# Designing a minibinder against a Rummeliibacillus suwonensis dienelactone hydrolase family protein

Target sequence: MKLVQSSNRCIILLHEIYGINEHIKFYANYFFKRGYDVFIPNLLGNEEPYRYNQEQEAYQHFIKEIGFERAYEQVLELIYQCYDKYEDIQIVGFSIGATIAWLCSTENKIAKIFGFYGSRIRQYITIEPRTATFLFYGKHEKAFNSEVLAKELNRKELVSVYIFDGTHGFADPYSTAYCEASTQEILTKYLVL

Starting binder: RKLKPTGETSNVPLTEEQKKEIEEILENSESVKEAVKKLIELFDRFSKETGKFYFPVGVEEED

All structures and changes in binding described here are computed predictions, not measurements.

## 1. T9P/F53E

Q: Binder loop residue F53 rests against target K25, F26 and N29, while T9, in another loop, has no lasting contact. What does T9P/F53E do?

A: The modelled interface improves greatly, making this variant the incumbent, the design on which further substitutions are made. E53 hydrogen-bonds to target Y174, and binder T6 gains hydrogen bonds to the backbone of target K2 and V4. These bonds may explain the gain, though P9, without a steady contact, could help by stiffening its loop.

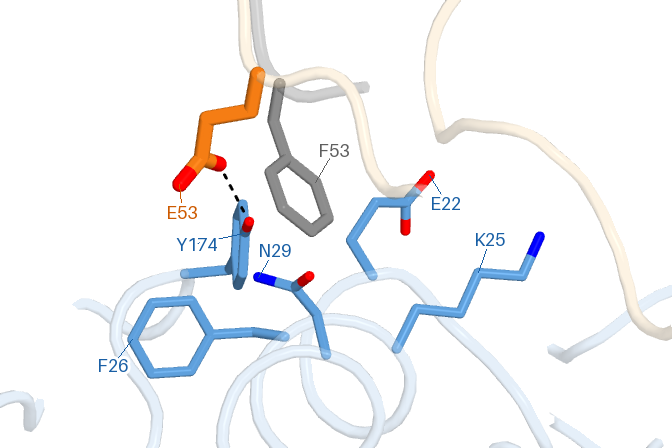
F53E with target E22, K25, F26, N29 and Y174, showing the old side chain in gray, the new in orange and target residues in blue. These views use one predicted model apiece and draw its polar contacts as dashes; some don't hold up in repeat predictions, and the text doesn't count them.

## 2. G58L/E60P

Q: In the binder's second strand, G58 grazes target L3, V4 and F32, while E60 salt-bridges to target K2 and touches V4. How does G58L/E60P fare?

A: It ranks far worse, and no reliable binding arrangement emerges. Proline removes the charge and probably distorts the strand, while leucine may not fit.

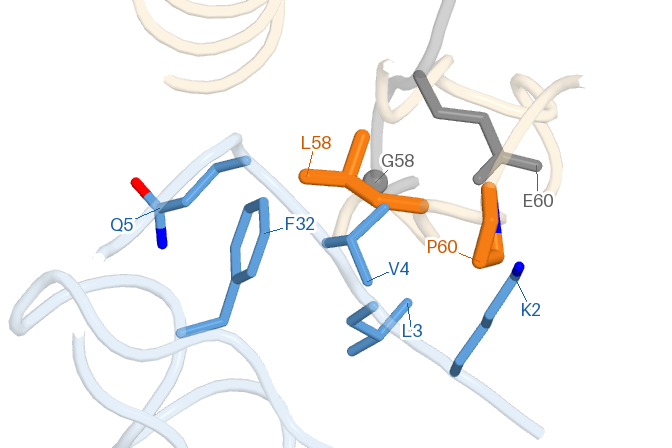
G58L/E60P overlaid on the incumbent's pose, with target K2, L3, V4 and F32.

## 3. F55H/G58F/E60W

Q: Binder loop residue F55 now lies against target K25, F26 and N29. What if it changes along with the same two strand positions, in F55H/G58F/E60W?

A: This is expected to hurt badly. The binder cannot be placed with confidence, perhaps because two large rings crowd the strand while histidine offers a less hydrophobic surface.

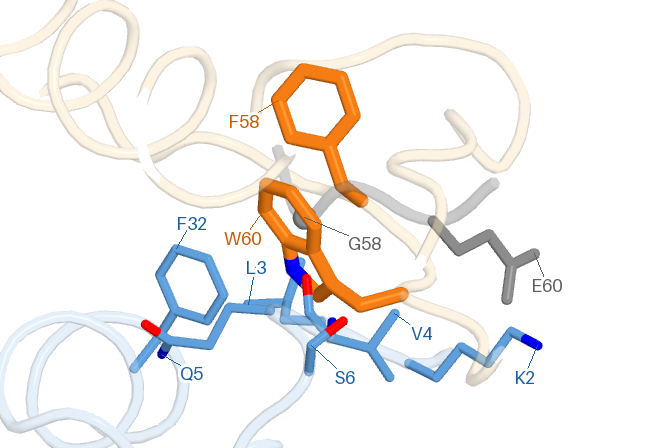
E60W and G58F overlaid on the incumbent's pose, with target K2, V4 and F32.

## 4. N11T/F55L/V57A

Q: In the binder's loops, N11 touches target E22, V57 brushes target L3 and F32, and F55 covers the target helix around F26. Does N11T/F55L/V57A help?

A: It is predicted to be strongly deleterious, and the pose is uncertain. Smaller side chains at 55 and 57 may leave too little packing surface.

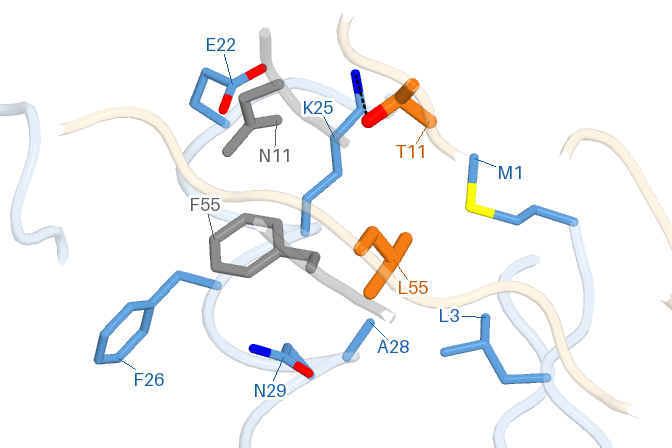
F55L and N11T with target E22, K25, F26 and N29.

## 5. S10A/V32H/F55Y

Q: V32, in the binder's second helix, meets target Q5 and S6, loop residue S10 has no steady partner, and F55 sits on the target helix. What follows from S10A/V32H/F55Y?

A: The modelled interface deteriorates sharply, leaving no trustworthy pose. Polar groups at two packing positions may be costly to bury.

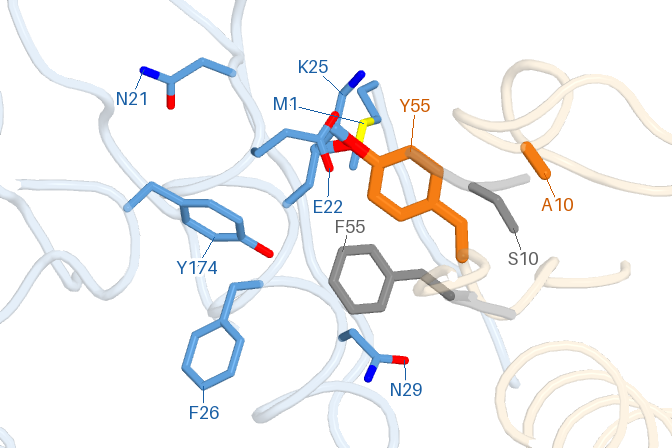
F55Y and S10A with target E22, K25, F26 and N29.

## 6. F46W/E53D

Q: Binder E53 hydrogen-bonds to target Y174, whereas F46, in the binder's second helix, makes no consistent contact. How does F46W/E53D compare?

A: It ranks better and becomes the incumbent. D53 keeps the bond, W46 stays off the interface, and binder I40 loses its packing against target F32 and K33. These contacts do not explain the gain.

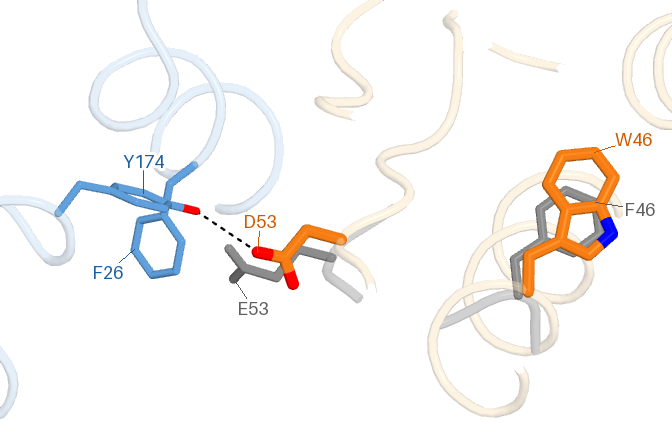
E53D and F46W with target F26 and Y174.

## 7. P9R/I40M

Q: Binder P9 now nestles against target M1 and L3, and I40, in the binder's second helix, just reaches target K33. What does P9R/I40M bring?

A: It is expected to hurt considerably. M40 reaches target F32, but R9 finds no stable partner and binder D53 loses its bond to target Y174. Flexible, charged arginine probably suits the hydrophobic patch less than proline does.

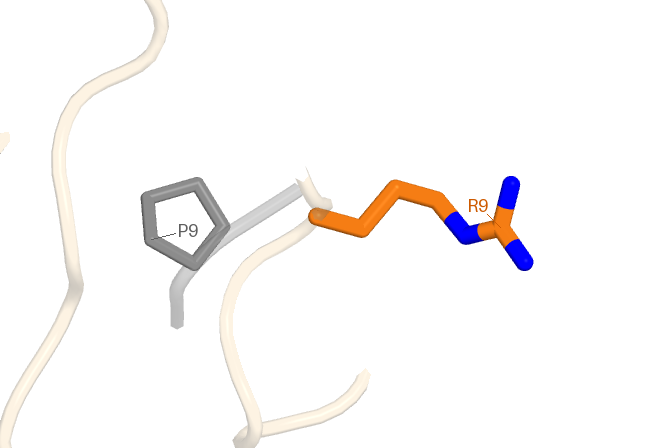
P9R, with the earlier binder overlaid on the variant's pose and no target residue near enough to draw.

## 8. G7F/V59M/E60V

Q: Binder G7 (loop) and V59 (second strand) form backbone hydrogen bonds with target K2 and V4 respectively, and binder E60 contacts both. How does G7F/V59M/E60V rank?

A: Far worse, with no dependable placement. Valine cannot keep the salt bridge, and replacing glycine may disturb the backbone pairing.

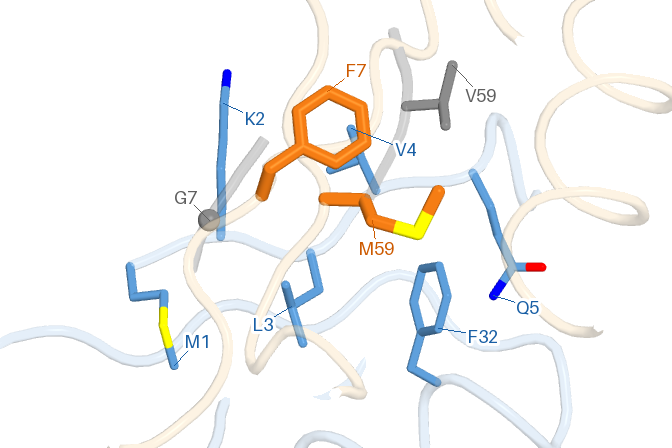
V59M and G7F overlaid on the incumbent's pose, with target M1, K2, L3 and V4.

## 9. F55E/P56E

Q: Binder loop residues F55 and P56 cover the target helix, the first at K25, F26 and N29, the second at F32 and K33. Does F55E/P56E suit this surface?

A: The change is predicted to be highly deleterious, and the binder's position is unresolved. Despite the lysines, this surface seems to favor nonpolar packing over complementary charge.

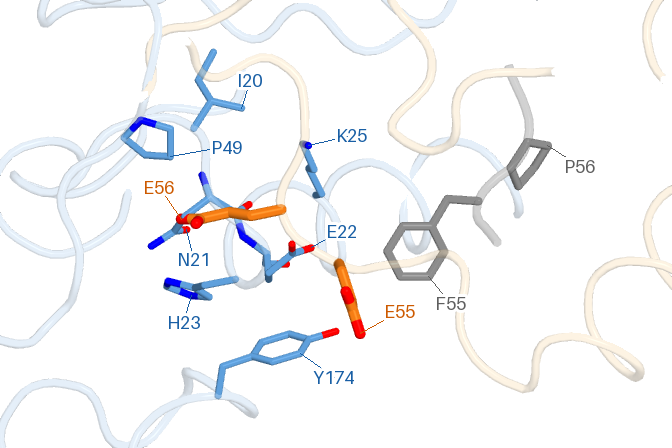
P56E and F55E overlaid on the incumbent's pose, with target E22, K25 and Y174.

## 10. P9A/F55L

Q: Binder P9 touches target M1 and L3, and F55 spans target K25, F26 and N29. What happens with P9A/F55L, which keeps both nonpolar?

A: The modelled interface deteriorates greatly. A9 loses the patch, L55 misses target F26, and binder E60 loses target K2 and V4. Shape apparently matters as well as hydrophobicity.

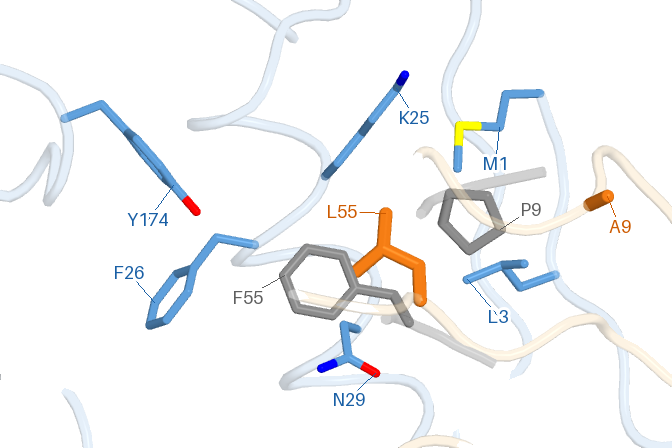
F55L and P9A with target M1, L3, K25, F26 and N29.

## 11. P9N/N11H/F55E

Q: P9N/N11H/F55E alters the same two packing residues plus binder N11, which leans on target E22. What is the result?

A: It ranks far worse. H11 hydrogen-bonds to target E22 and K25, but N9 disengages, and E55 loses target F26 and sits near the like-charged E22. Lost packing and repulsion probably outweigh the new bonds.

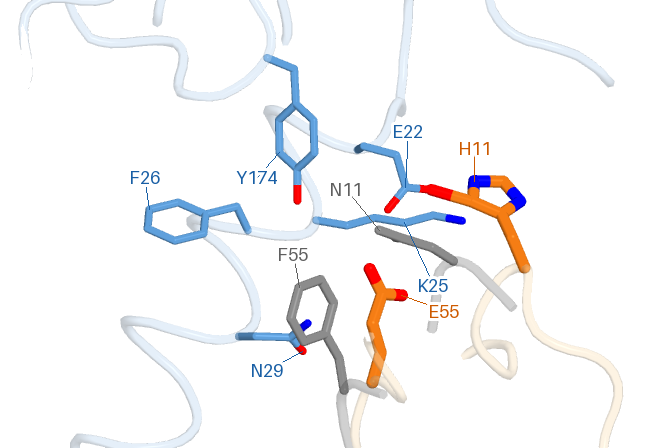
F55E and N11H with target E22, K25, F26 and N29.

## 12. I40V/V59I

Q: Binder I40 skims target K33, and V59 pairs with the backbone of target V4. How much does the conservative I40V/V59I matter?

A: It is expected to hurt severely, and no convincing pose is found. The old contacts do not explain this, since isoleucine could make the same backbone bond.

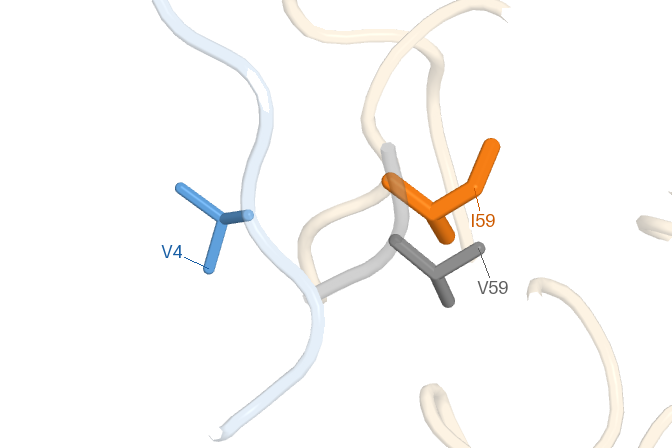
V59I with target V4.

## 13. R1K/P13K/D53E

Q: Binder loop residues R1 and P13 have no regular target contact, while D53 bonds to target Y174. What does R1K/P13K/D53E do?

A: It is predicted to be beneficial and becomes the incumbent. E53 both hydrogen-bonds to Y174 and packs against it, plausibly through its extra methylene, though the lysines may also contribute.

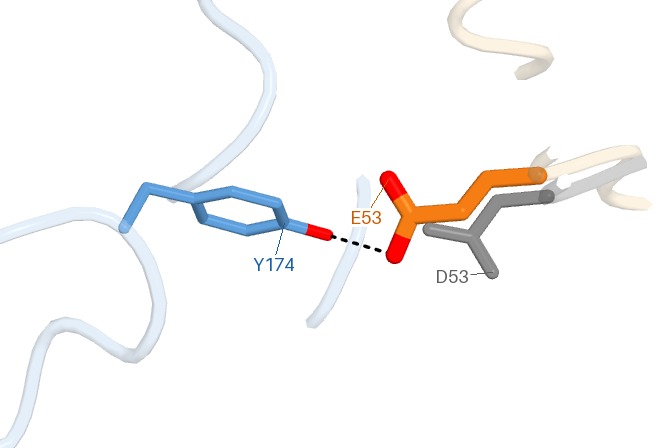
D53E with target Y174.

## 14. T6V/N11P

Q: T6, in the binder's first strand, touches target K2 and V4 and hydrogen-bonds to their backbone, while N11 meets target E22. How does T6V/N11P fare?

A: The modelled interface deteriorates markedly. Both positions still pack, but valine lacks threonine's hydroxyl and those hydrogen bonds vanish. Binder G7 and E53 also lose their bonds to target K2 and Y174, suggesting that packing alone is not enough.

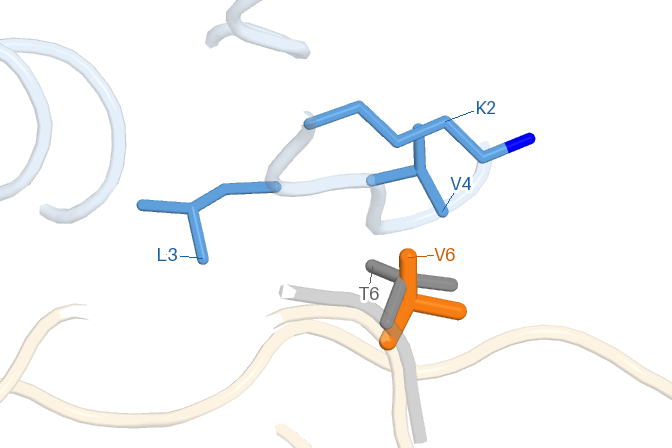
T6V with target K2, L3 and V4.

## 15. E8A/P9E

Q: Binder loop residue E8 lightly contacts target M1 and K25, and P9 sits on target M1 and L3. Is E8A/P9E useful?

A: It ranks far worse. A8 settles against target M1, but E9 only grazes target K25, and binder E53 stops packing against target Y174. Charge again seems a poor replacement for the proline ring.

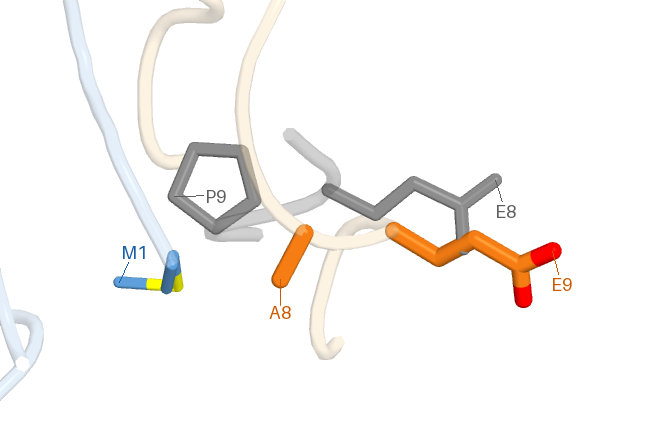
P9E and E8A with target M1, the earlier binder overlaid on the variant's pose.

## 16. N11A/V32A/E53D

Q: Binder N11 contacts target E22, V32 contacts target Q5 and S6, and E53 contacts target Y174. What comes of shortening all three in N11A/V32A/E53D?

A: This is predicted to be strongly deleterious. The alanines hardly reach the target, and D53 retains only the hydrogen bond. Several small packing losses probably add up, since aspartate served in an earlier incumbent.

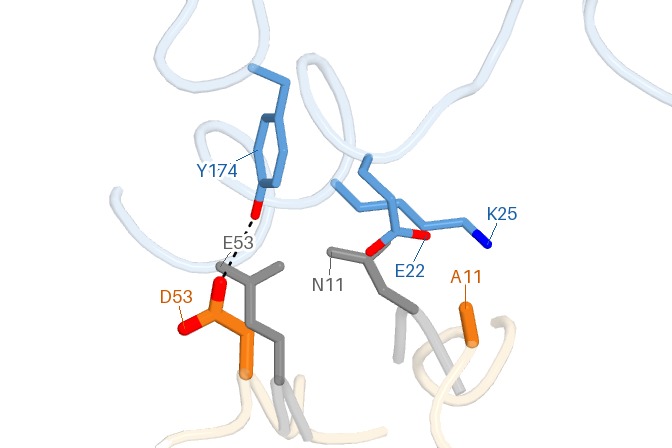
E53D and N11A with target E22, K25 and Y174.

## 17. G7F/E8V

Q: Binder G7 bonds to the backbone of target K2, and E8 brushes target M1 and K25. What does the more hydrophobic G7F/E8V do?

A: It is expected to hurt greatly. V8 packs against target M1, L3 and K25, but F7 loses the backbone bond, and binder P9, E53 and F55 lose packing with target L3, Y174 and F26 respectively. The added bulk may shift the binder's seating.

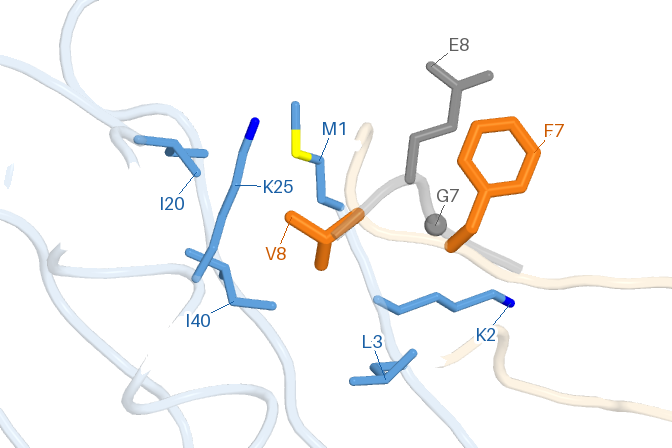
E8V and G7F with target M1, K2, L3 and K25.

## 18. S10E/F55Q/G58I

Q: Binder S10 just reaches target K25, F55 rests on the target helix, and G58 skims target L3, V4 and F32. Where does S10E/F55Q/G58I rank?

A: Far worse. The binder adopts a different pose, with Q55 against target R120, I58 against target I125, and E10 without a steady partner. Losing the ring and crowding the strand may disfavor the original site.

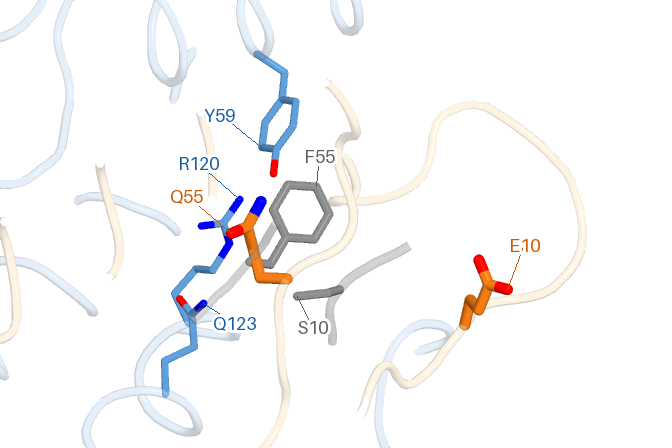
F55Q and S10E with target Y59, R120 and Q123, the earlier binder overlaid on the variant's pose.

## The best design and what the target wants

Variant 13 is best overall. It carries R1K/T9P/P13K/F46W/F53E relative to the start, ranks far better, and has a confidently predicted interface.

Final binder: KKLKPTGEPSNVKLTEEQKKEIEEILENSESVKEAVKKLIELFDRWSKETGKEYFPVGVEEED

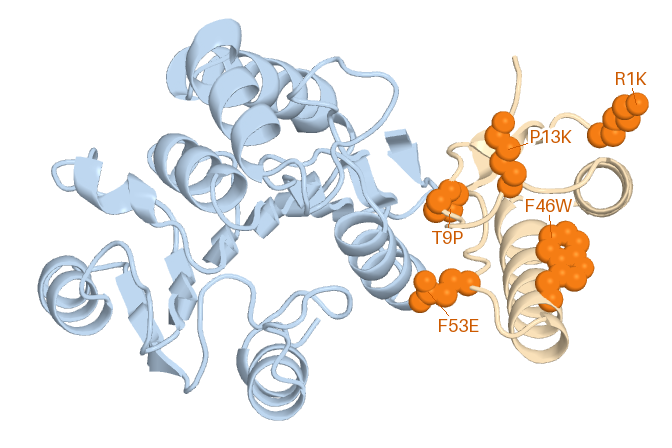
The final complex, with the target pale blue, the binder pale orange and side chains that differ from the start as orange spheres.

Every variant combines substitutions, so preferences at single positions are inferences. Along target residues 1 to 4, the predictions favor hydrogen bonds to the backbone, supplied by binder T6, G7 and V59. Binder P9 covers target M1 and L3, and acidic E60 pairs with target K2.

On the target helix, they favor phenylalanine at binder position 55, against K25, F26 and N29, and proline at 56, against F32 and K33. Binder N11 touches target E22, and D44 salt-bridges to target K33. Nearby, binder valines 32 and 36 cover target Q5, S6 and F32, while a carboxylate at 53, probably best as glutamate, engages target Y174.

The predictions disfavor bulk at binder G7 and G58, loss of the T6 hydroxyl or E60 charge, and every tested replacement of P9, V32, I40, F55 or V59, even conservative ones. They favor preserving backbone pairing and fitted nonpolar packing over gaining new contacts at their expense.